Engineer: The target is a bacterial GCN5 N-acetyltransferase, or possibly one domain of it. Its sequence is: MTESSFTIRPATPADAGAIRDLTRAAYAKWIPVIGREPKPMAADYDQAVRAHPIDLLFVGGRLAALVEMIDEGEHWLIENLAVHPDFQGQGFGRRMLAHAEYRAAEANMVEMRLYTNKLFAENIRFYLAHGYGIDREEPYKGGFITHMSKVIGL

The starting design is a minibinder of 63 residues: RKFEEILSDDDLRAMGYSEKQIKIIKHLVKKFEEGALNARRVLKENYPVVYLIFIKAMGISDD

In silico complex, binder last:
Amino acid sequence: MTESSFTIRPATPADAGAIRDLTRAAYAKWIPVIGREPKPMAADYDQAVRAHPIDLLFVGGRLAALVEMIDEGEHWLIENLAVHPDFQGQGFGRRMLAHAEYRAAEANMVEMRLYTNKLFAENIRFYLAHGYGIDREEPYKGGFITHMSKVIGL
Amino acid sequence: RKFEEILSDDDLRAMGYSEKQIKIIKHLVKKFEEGALNARRVLKENYPVVYLIFIKAMGISDD
């Protein structure tokens, strides 16, 4: 049984460093897979936190997970969903995904979208297990990006 | 041929769909027309009557 409580709050500009650190920790395992840093590791989170919602999940005062969402008009995009390695395998990714979908439904969105490198098999399996499907694959830097989506409220 | 010419909003209402379902159906059809693989599957699984009418009108194979 889960014992400790967690809290979710929106990020502020003061959180940009922590967002970057968590994102880099969570994505580092993919560097040897694609031979470069994944896009989220190099993103400008000072700018991102001012431009669109990033929600943060804390366990015992530690930042454990985050989700970055972009309203693209007819759908919301999950730009970054990251769980700190120390907190992986405990359902926090699922919780942050459900949180993002809940917010999208509150905004009357009918669809969530994301894209991930085709070689990030754990990510693709995670989204498939949560009702997402593959829309298309796009050539990108000598490999492919897998575009996935889910209709909200079926 | 445009989807609205095949099944208008009023046609969909007459078939018993809610306004929310009509919004979802139209979104899925747009994505299907754009080539999104997941949209075809989702439309077929959740709105099979609309799916069959649409692919028949467009001359698209069901297999």
């Amino acid at each position: 049984m889960t014992e400790s409580s967690f809290t979710i709050r929106p990020a502020t500009p003061a959180d940009a460093g922590a967002i970057r650190d968590l994102t880099r920790a969570a994505y580092a395992k993919w560097i040897p897979v694609i031979g470069r840093e994944p896009k989220p590791m190099a993103a400008d989170y000072d700018q991102a936190v001012r431009a669109h919602p990033i929600d943060l999940l804390f366990v015992g005062g530690r930042l454990a997970a985050l989700v970055e969402m972009i309203d693209e008009g007819e759908h919301w995009l999950i730009e970054n969903l990251a769980v700190h390695p120390d907190f992986q395998g405990q359902g926090f990714g699922r919780r942050m995904l459900a949180h993002a979908e809940y917010r999208a439904a509150e905004a009357n969105m009918v669809e969530m979208r994301l894209y991930t490198n085709k070689l990030f098999a754990e990510n693709i399996r995670f989204y498939l297990a949560h009702g997402y499907g593959i829309d298309r694959e796009e050539p990108y830097k000598g490999g492919f990006i897998t575009h996935m989506s889910k209709v909200i409220g079926l | 041929r445009k989807f609205e010419e095949i099944l208008s909003d009023d046609d969909l209402r007459a078939m018993g769909y809610s306004e929310k379902q009509i919004k979802i159906i139209k979104h899925l059809v747009k994505k299907f027309e754009e080539g999104a693989l997941n949209a075809r599957r989702v439309l077929k699984e959740n709105y099979p009557v609309v799916y069959l009418i649409f692919i028949k009108a467009m001359g698209i194979s069901d297999d």

Where on the target does it sit?

Analyst: Along strands carrying target Glu111, Arg113, Gly133 to Asp135 and Ser149 to Val151, and on nearby loops carrying Glu74, Asn108 to Val110 and Ile152 to Leu154. The binder meets them mainly with its second and third helices. Every structure and binding outcome here is a computational prediction, and none comes from an assay.

Engineer: Take the starting design as the parent sequence, to be replaced whenever a mutant beats it. What does Ile24Phe do?

Analyst: Predicted affinity falls. Binder Ile24, in helix 2, rests against target Val110 and Val151, whereas the mutant has no reliable placement on the target. A rigid aromatic ring may be too bulky for a spot that suits a branched aliphatic side chain.

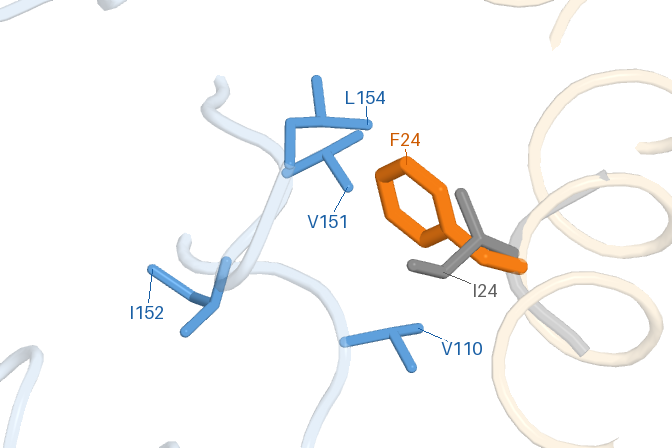
Ile24Phe is laid onto the parent's pose near target Val110 and Val151, with the old side chain gray, the new one orange and target residues blue. Dashes in these pictures mark polar contacts in a single prediction; a bond that most other predictions lack is treated as absent in the text.

Engineer: What about its neighbor, with Lys23Leu?

Analyst: Computed binding is about the same, so the parent sequence stays. Binder Lys23 hydrogen bonds to the backbone of target Asn108 and lies against Val110, while leucine makes no lasting contact. The contacts don't explain why that loss costs so little.

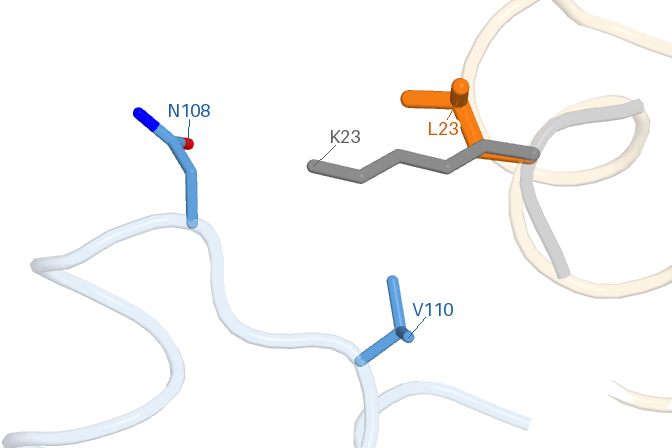
Lys23Leu is shown with target Asn108 and Val110.

Engineer: And Ala39Asn, in helix 3?

Analyst: The modelled interaction gets weaker. Binder Ala39 only grazes target Asp135, yet with asparagine the binding arrangement becomes uncertain. There may be too little room here for a larger side chain.

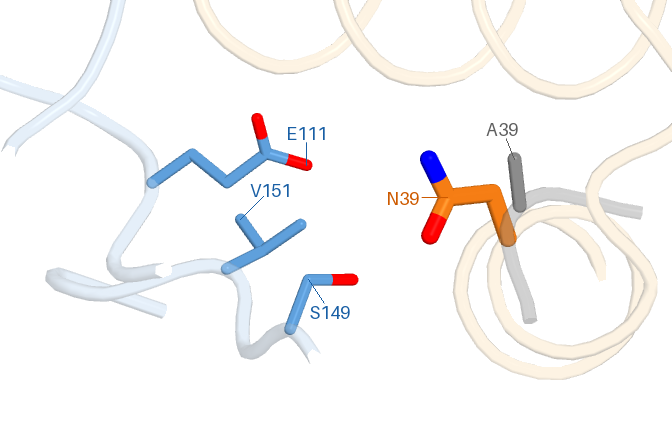
Ala39Asn appears beside target Glu111, Ser149 and Val151.

Engineer: How does Asn38Glu fare?

Analyst: Computed binding goes down. Binder Asn38, early in helix 3, sits against target Gly133, pairs its backbone with that of Ile134, and hydrogen bonds to the backbone of Ser149. The mutant cannot be placed with confidence. Glutamate is longer and charged, and its side chain cannot donate a hydrogen bond as an amide can, any of which could matter beside exposed backbone.

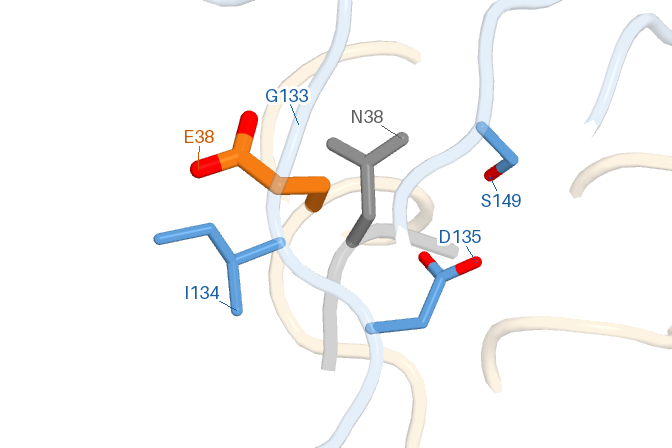
Asn38Glu is drawn with target Gly133, Ile134, Asp135 and Ser149.

Engineer: What about Asn38Thr?

Analyst: Predicted affinity falls, and no dependable complex emerges to replace the contacts with target Gly133, Ile134 and Ser149. Threonine is neutral and polar, but it is shorter and branches close to the backbone, so it probably cannot reach where the amide does.

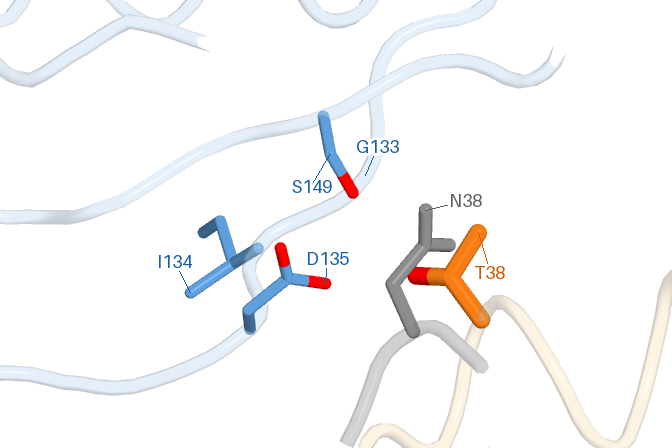
Asn38Thr is shown near target Gly133, Ile134, Asp135 and Ser149.

Engineer: And Asn38Leu?

Analyst: That weakens the modelled interaction and leaves the binder's position in doubt. Leucine roughly resembles asparagine in size and branching, but its side chain forms no hydrogen bonds. This suggests that filling the space beside target Gly133 and Ser149 is not enough.

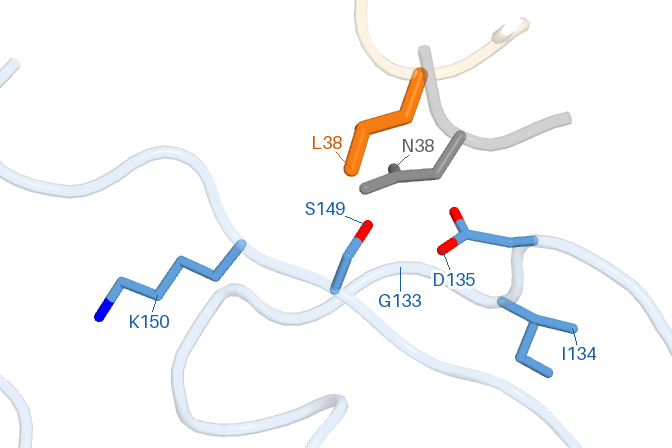
Asn38Leu appears with target Gly133 to Asp135, Ser149 and Lys150.

Engineer: What happens with Ala39Ser?

Analyst: Predicted affinity holds roughly steady, and the change is not kept. Serine retains alanine's faint contact with target Asp135 and also brushes Glu111, while the backbone of binder Asn38 gains a hydrogen bond to target Asp135. Together with Ala39Asn, this suggests that the position accepts polarity if the side chain stays small.

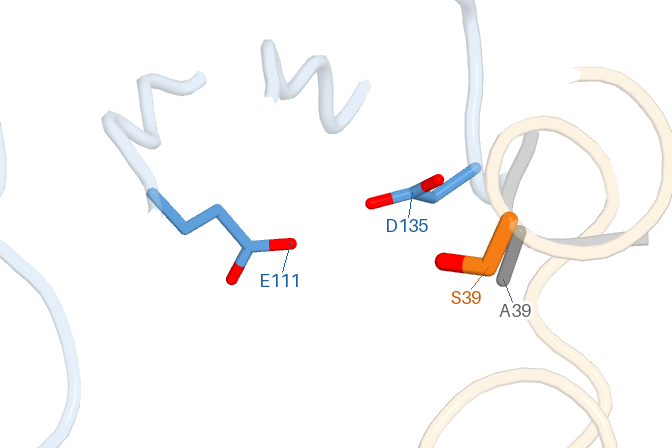
Ala39Ser is drawn beside target Glu111 and Asp135.

Engineer: How about Leu37Glu, at the start of helix 3?

Analyst: Computed binding is essentially unchanged, so leucine stays. Binder Leu37 makes a backbone-to-backbone hydrogen bond with target Asp135, whereas glutamate only skims that residue. Losing the bond and putting one acid near another might be expected to hurt, so the contacts leave this result unexplained.

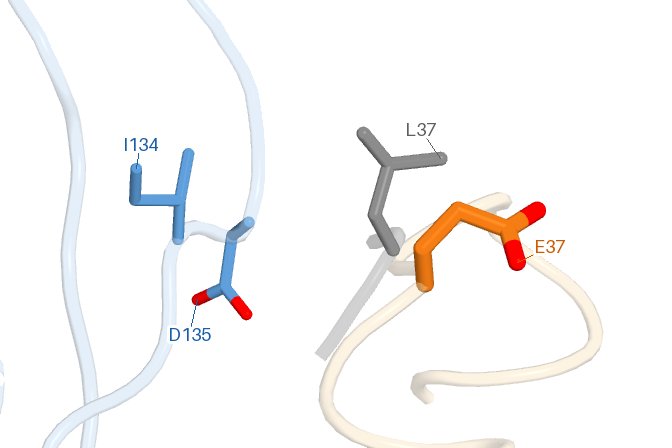
Leu37Glu is shown with target Ile134 and Asp135.

Engineer: What does Asn38Tyr do?

Analyst: Predicted affinity falls. Asparagine nestles against target Gly133, Ile134 and Ser149, but the tyrosine mutant finds no convincing fit. Its ring is probably too large for so close an approach, and like the other replacements it lacks the side-chain amide.

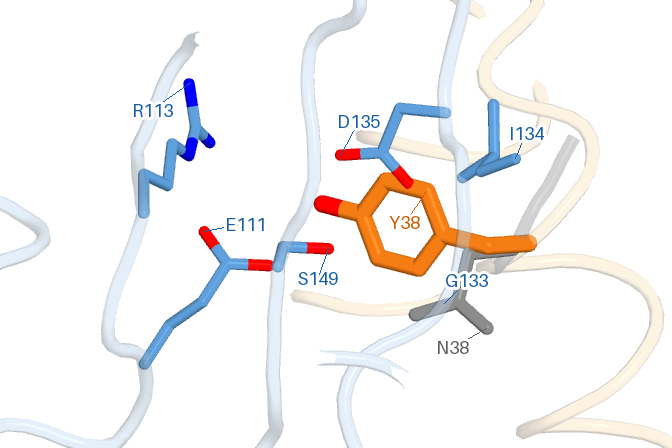
Asn38Tyr is laid onto the parent's pose among target Glu111, Arg113, Gly133 to Asp135 and Ser149.

Engineer: And Lys23Arg, in helix 2?

Analyst: Predicted affinity rises, and this mutant becomes the parent sequence. Arginine keeps lysine's hydrogen bond to the backbone of target Asn108 and its contact with Val110, and adds a hydrogen bond to the Asn108 side chain. Its broad guanidinium group can donate in several directions, which plausibly suits this loop.

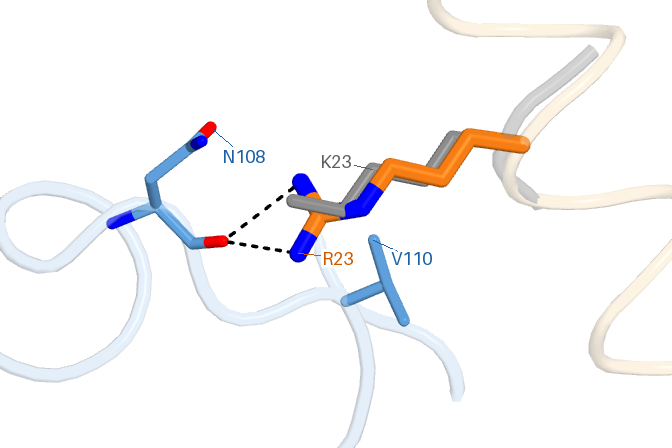
Lys23Arg appears beside target Asn108 and Val110.

Engineer: With Arg23 in place, what does Lys20Ser do?

Analyst: Computed binding goes down. Binder Lys20, in helix 2, has only a glancing contact with target Gly153, yet the serine mutant has no well-defined position on the target. That contact hardly explains the loss, though length or positive charge may matter.

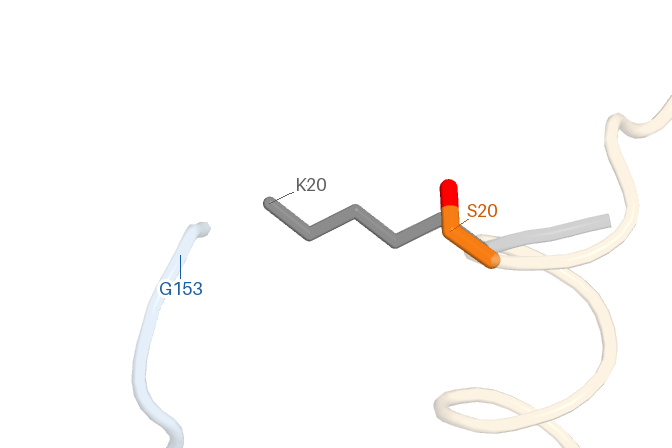
Lys20Ser is drawn with target Gly153.

Engineer: What about Leu37Ser?

Analyst: The modelled interaction gets weaker. Leucine's backbone bonds to that of target Asp135, while with serine the whole arrangement is uncertain. Serine has the same backbone groups, so the effect may be indirect: it favors a helix less than leucine or glutamate does.

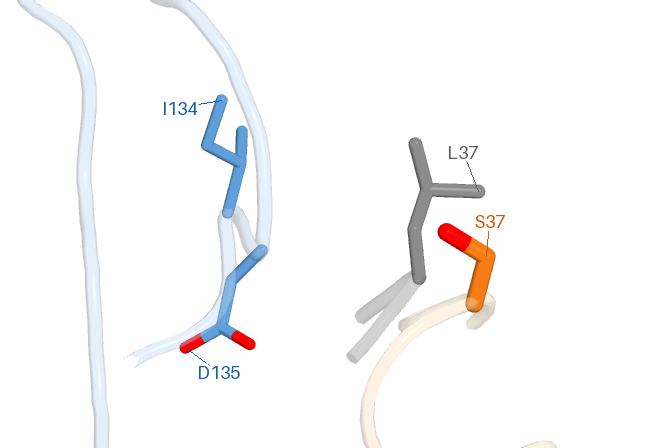
Leu37Ser is shown near target Ile134 and Asp135.

Engineer: How does Lys20Arg fare?

Analyst: Computed binding goes up, so the parent sequence now carries Lys20Arg/Lys23Arg. Where lysine merely brushes target Gly153, arginine hydrogen bonds to the backbones of Met109 and Ile152. Its reach and spread of donors seem to let it bridge carbonyls on separate target loops, which serine would be too short to do.

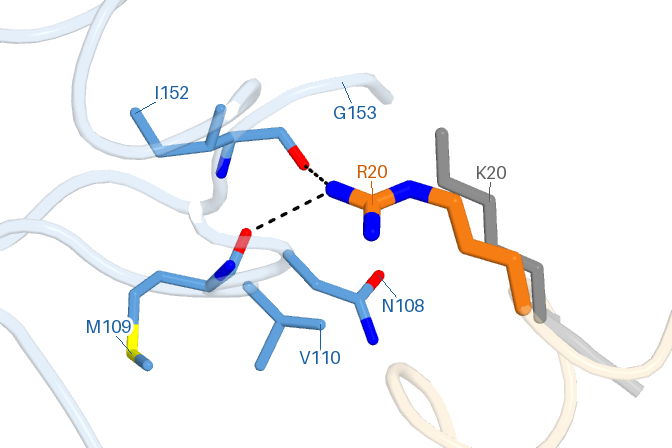
Lys20Arg appears among target Asn108, Met109, Val110, Ile152 and Gly153.

Engineer: What does Asn38Thr do in this parent sequence?

Analyst: Predicted affinity falls sharply. Here binder Asn38 lies against target Gly133 and Asp135 and bonds to the backbones of Ile134 and Ser149, while threonine again yields no trustworthy placement. The arginines in helix 2 apparently cannot make up for losing this asparagine.

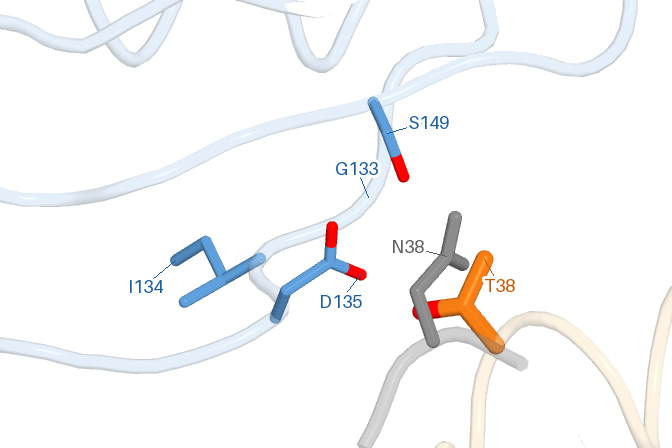
Asn38Thr is drawn beside target Gly133, Ile134, Asp135 and Ser149.

Engineer: And Leu37Phe?

Analyst: Computed binding goes down. Leucine both leans on target Asp135 and bonds to its backbone, whereas phenylalanine makes only light contact with Ile134 and Asp135. Binder Asn38 also loses its hydrogen bond to the backbone of target Ser149, so the ring may be shifting its neighbor out of position.

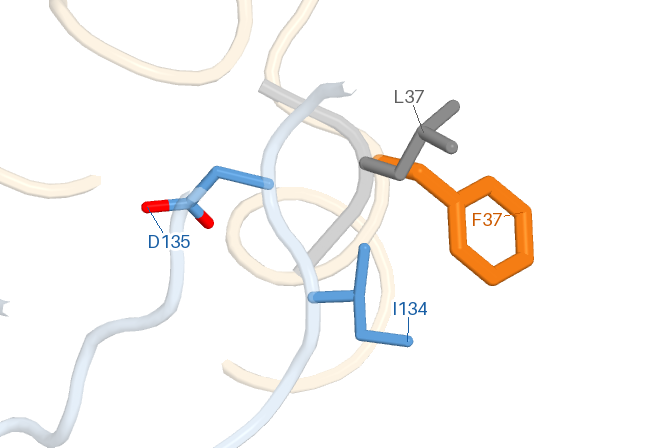
Leu37Phe is shown with target Ile134 and Asp135.

Engineer: What about Tyr47Ile, in the loop after helix 3?

Analyst: The modelled interaction weakens. Binder Tyr47 rests on target Leu154, which isoleucine scarcely reaches. Binder Ile24 picks up a contact with that leucine, but this does not appear to replace the broad surface of the ring.

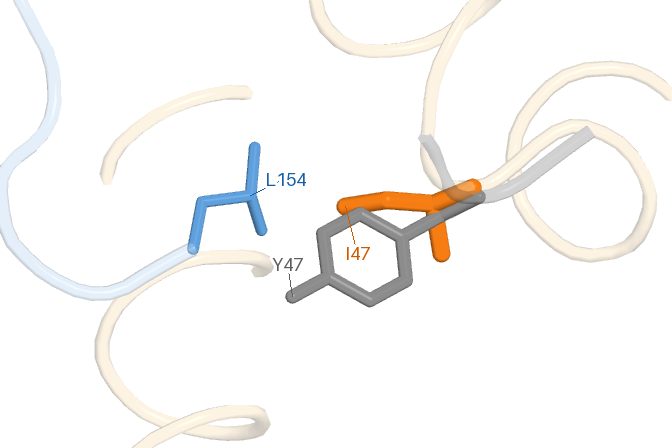
Tyr47Ile appears beside target Leu154.

Engineer: What happens with Lys31Arg, in helix 2?

Analyst: The modelled interaction gets stronger, and the parent sequence becomes Lys20Arg/Lys23Arg/Lys31Arg. Both side chains lie against target Glu111, form salt bridges with Glu111 and Asp135, and sit near the like charge of Arg113. Arginine gives up lysine's hydrogen bond to target Ser149 but gains close contact with Arg113. Flat guanidinium groups can lie together when nearby acids offset their charge, which may account for the gain.

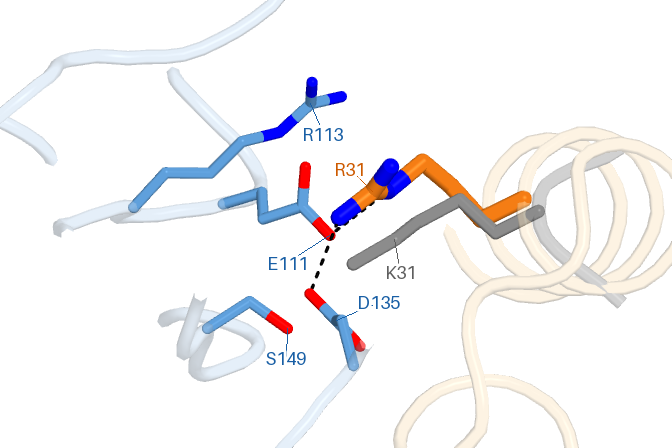
Lys31Arg is drawn with target Glu111, Arg113, Asp135 and Ser149.

Engineer: How about Leu37Pro?

Analyst: Computed binding goes down steeply. Proline still touches target Asp135, but it has no backbone NH, and leucine's backbone hydrogen bond is gone. Binder Asn38 also loses its backbone bonds to target Ile134 and Asp135, and binder Arg31 no longer lies snugly against target Glu111. Since Leu37Glu loses the bond at position 37 without a clear penalty, this wider disruption is the likelier cause.

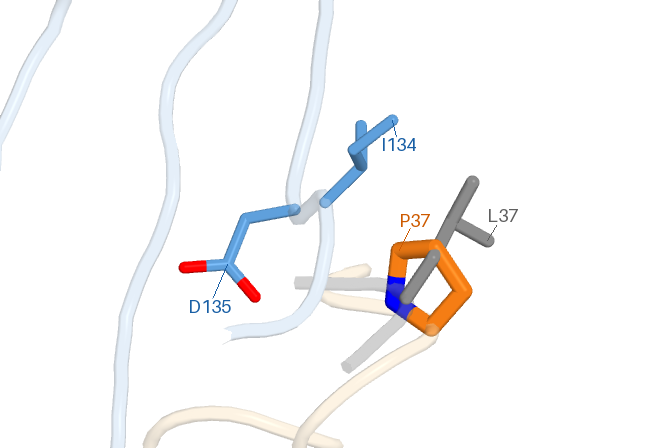
Leu37Pro is shown near target Ile134 and Asp135.

Engineer: And His27Tyr, in helix 2?

Analyst: Predicted affinity stays about level, so histidine remains. Both rings contact target Val110 and Glu111 and hydrogen bond to Glu111, and tyrosine also reaches Glu74 and bonds to Arg113. Binder Arg20 gains a hydrogen bond to target Asn108, while binder Ile24 loses its contact with target Val151. The gains and the loss may cancel.

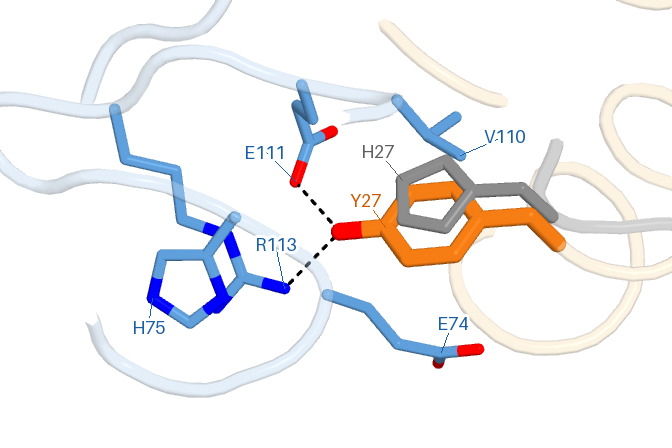
His27Tyr appears among target Glu74, His75, Val110, Glu111 and Arg113.

Engineer: Which design ranks highest overall?

Analyst: Lys20Arg/Lys23Arg/Lys31Arg, which has a confidently modelled interface and a predicted affinity far above that of the start. Its sequence is: RKFEEILSDDDLRAMGYSERQIRIIKHLVKRFEEGALNARRVLKENYPVVYLIFIKAMGISDD

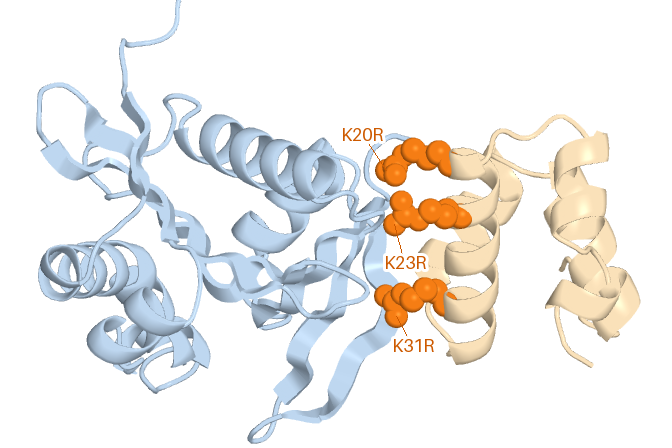
The whole complex has the target in pale blue and the binder in pale orange, with the Lys20Arg/Lys23Arg/Lys31Arg side chains as orange spheres.

Engineer: So what does this target want from a binder?

Analyst: Along binder helix 2, the predictions favor arginines around a compact hydrophobic center. Arg20 and Arg23 donate hydrogen bonds to the target's loop backbone at Asn108, Met109 and Ile152, and Arg31 pairs with target Glu111 and Asp135. Between them, binder Ile24 and Leu28 cover the patch formed by target Val110 and Val151, and position 27 accepts histidine or tyrosine.

In helix 3, they favor asparagine at 38 for hydrogen bonding to the target's strands, flanked by leucine or glutamate at 37 and a small residue at 39. Further along, binder Tyr47 supplies a ring to cover target Leu154. They argue against phenylalanine at 24 or 37, serine at 20 or 37, asparagine at 39 and isoleucine at 47, and most strongly against putting proline at 37 or replacing Asn38.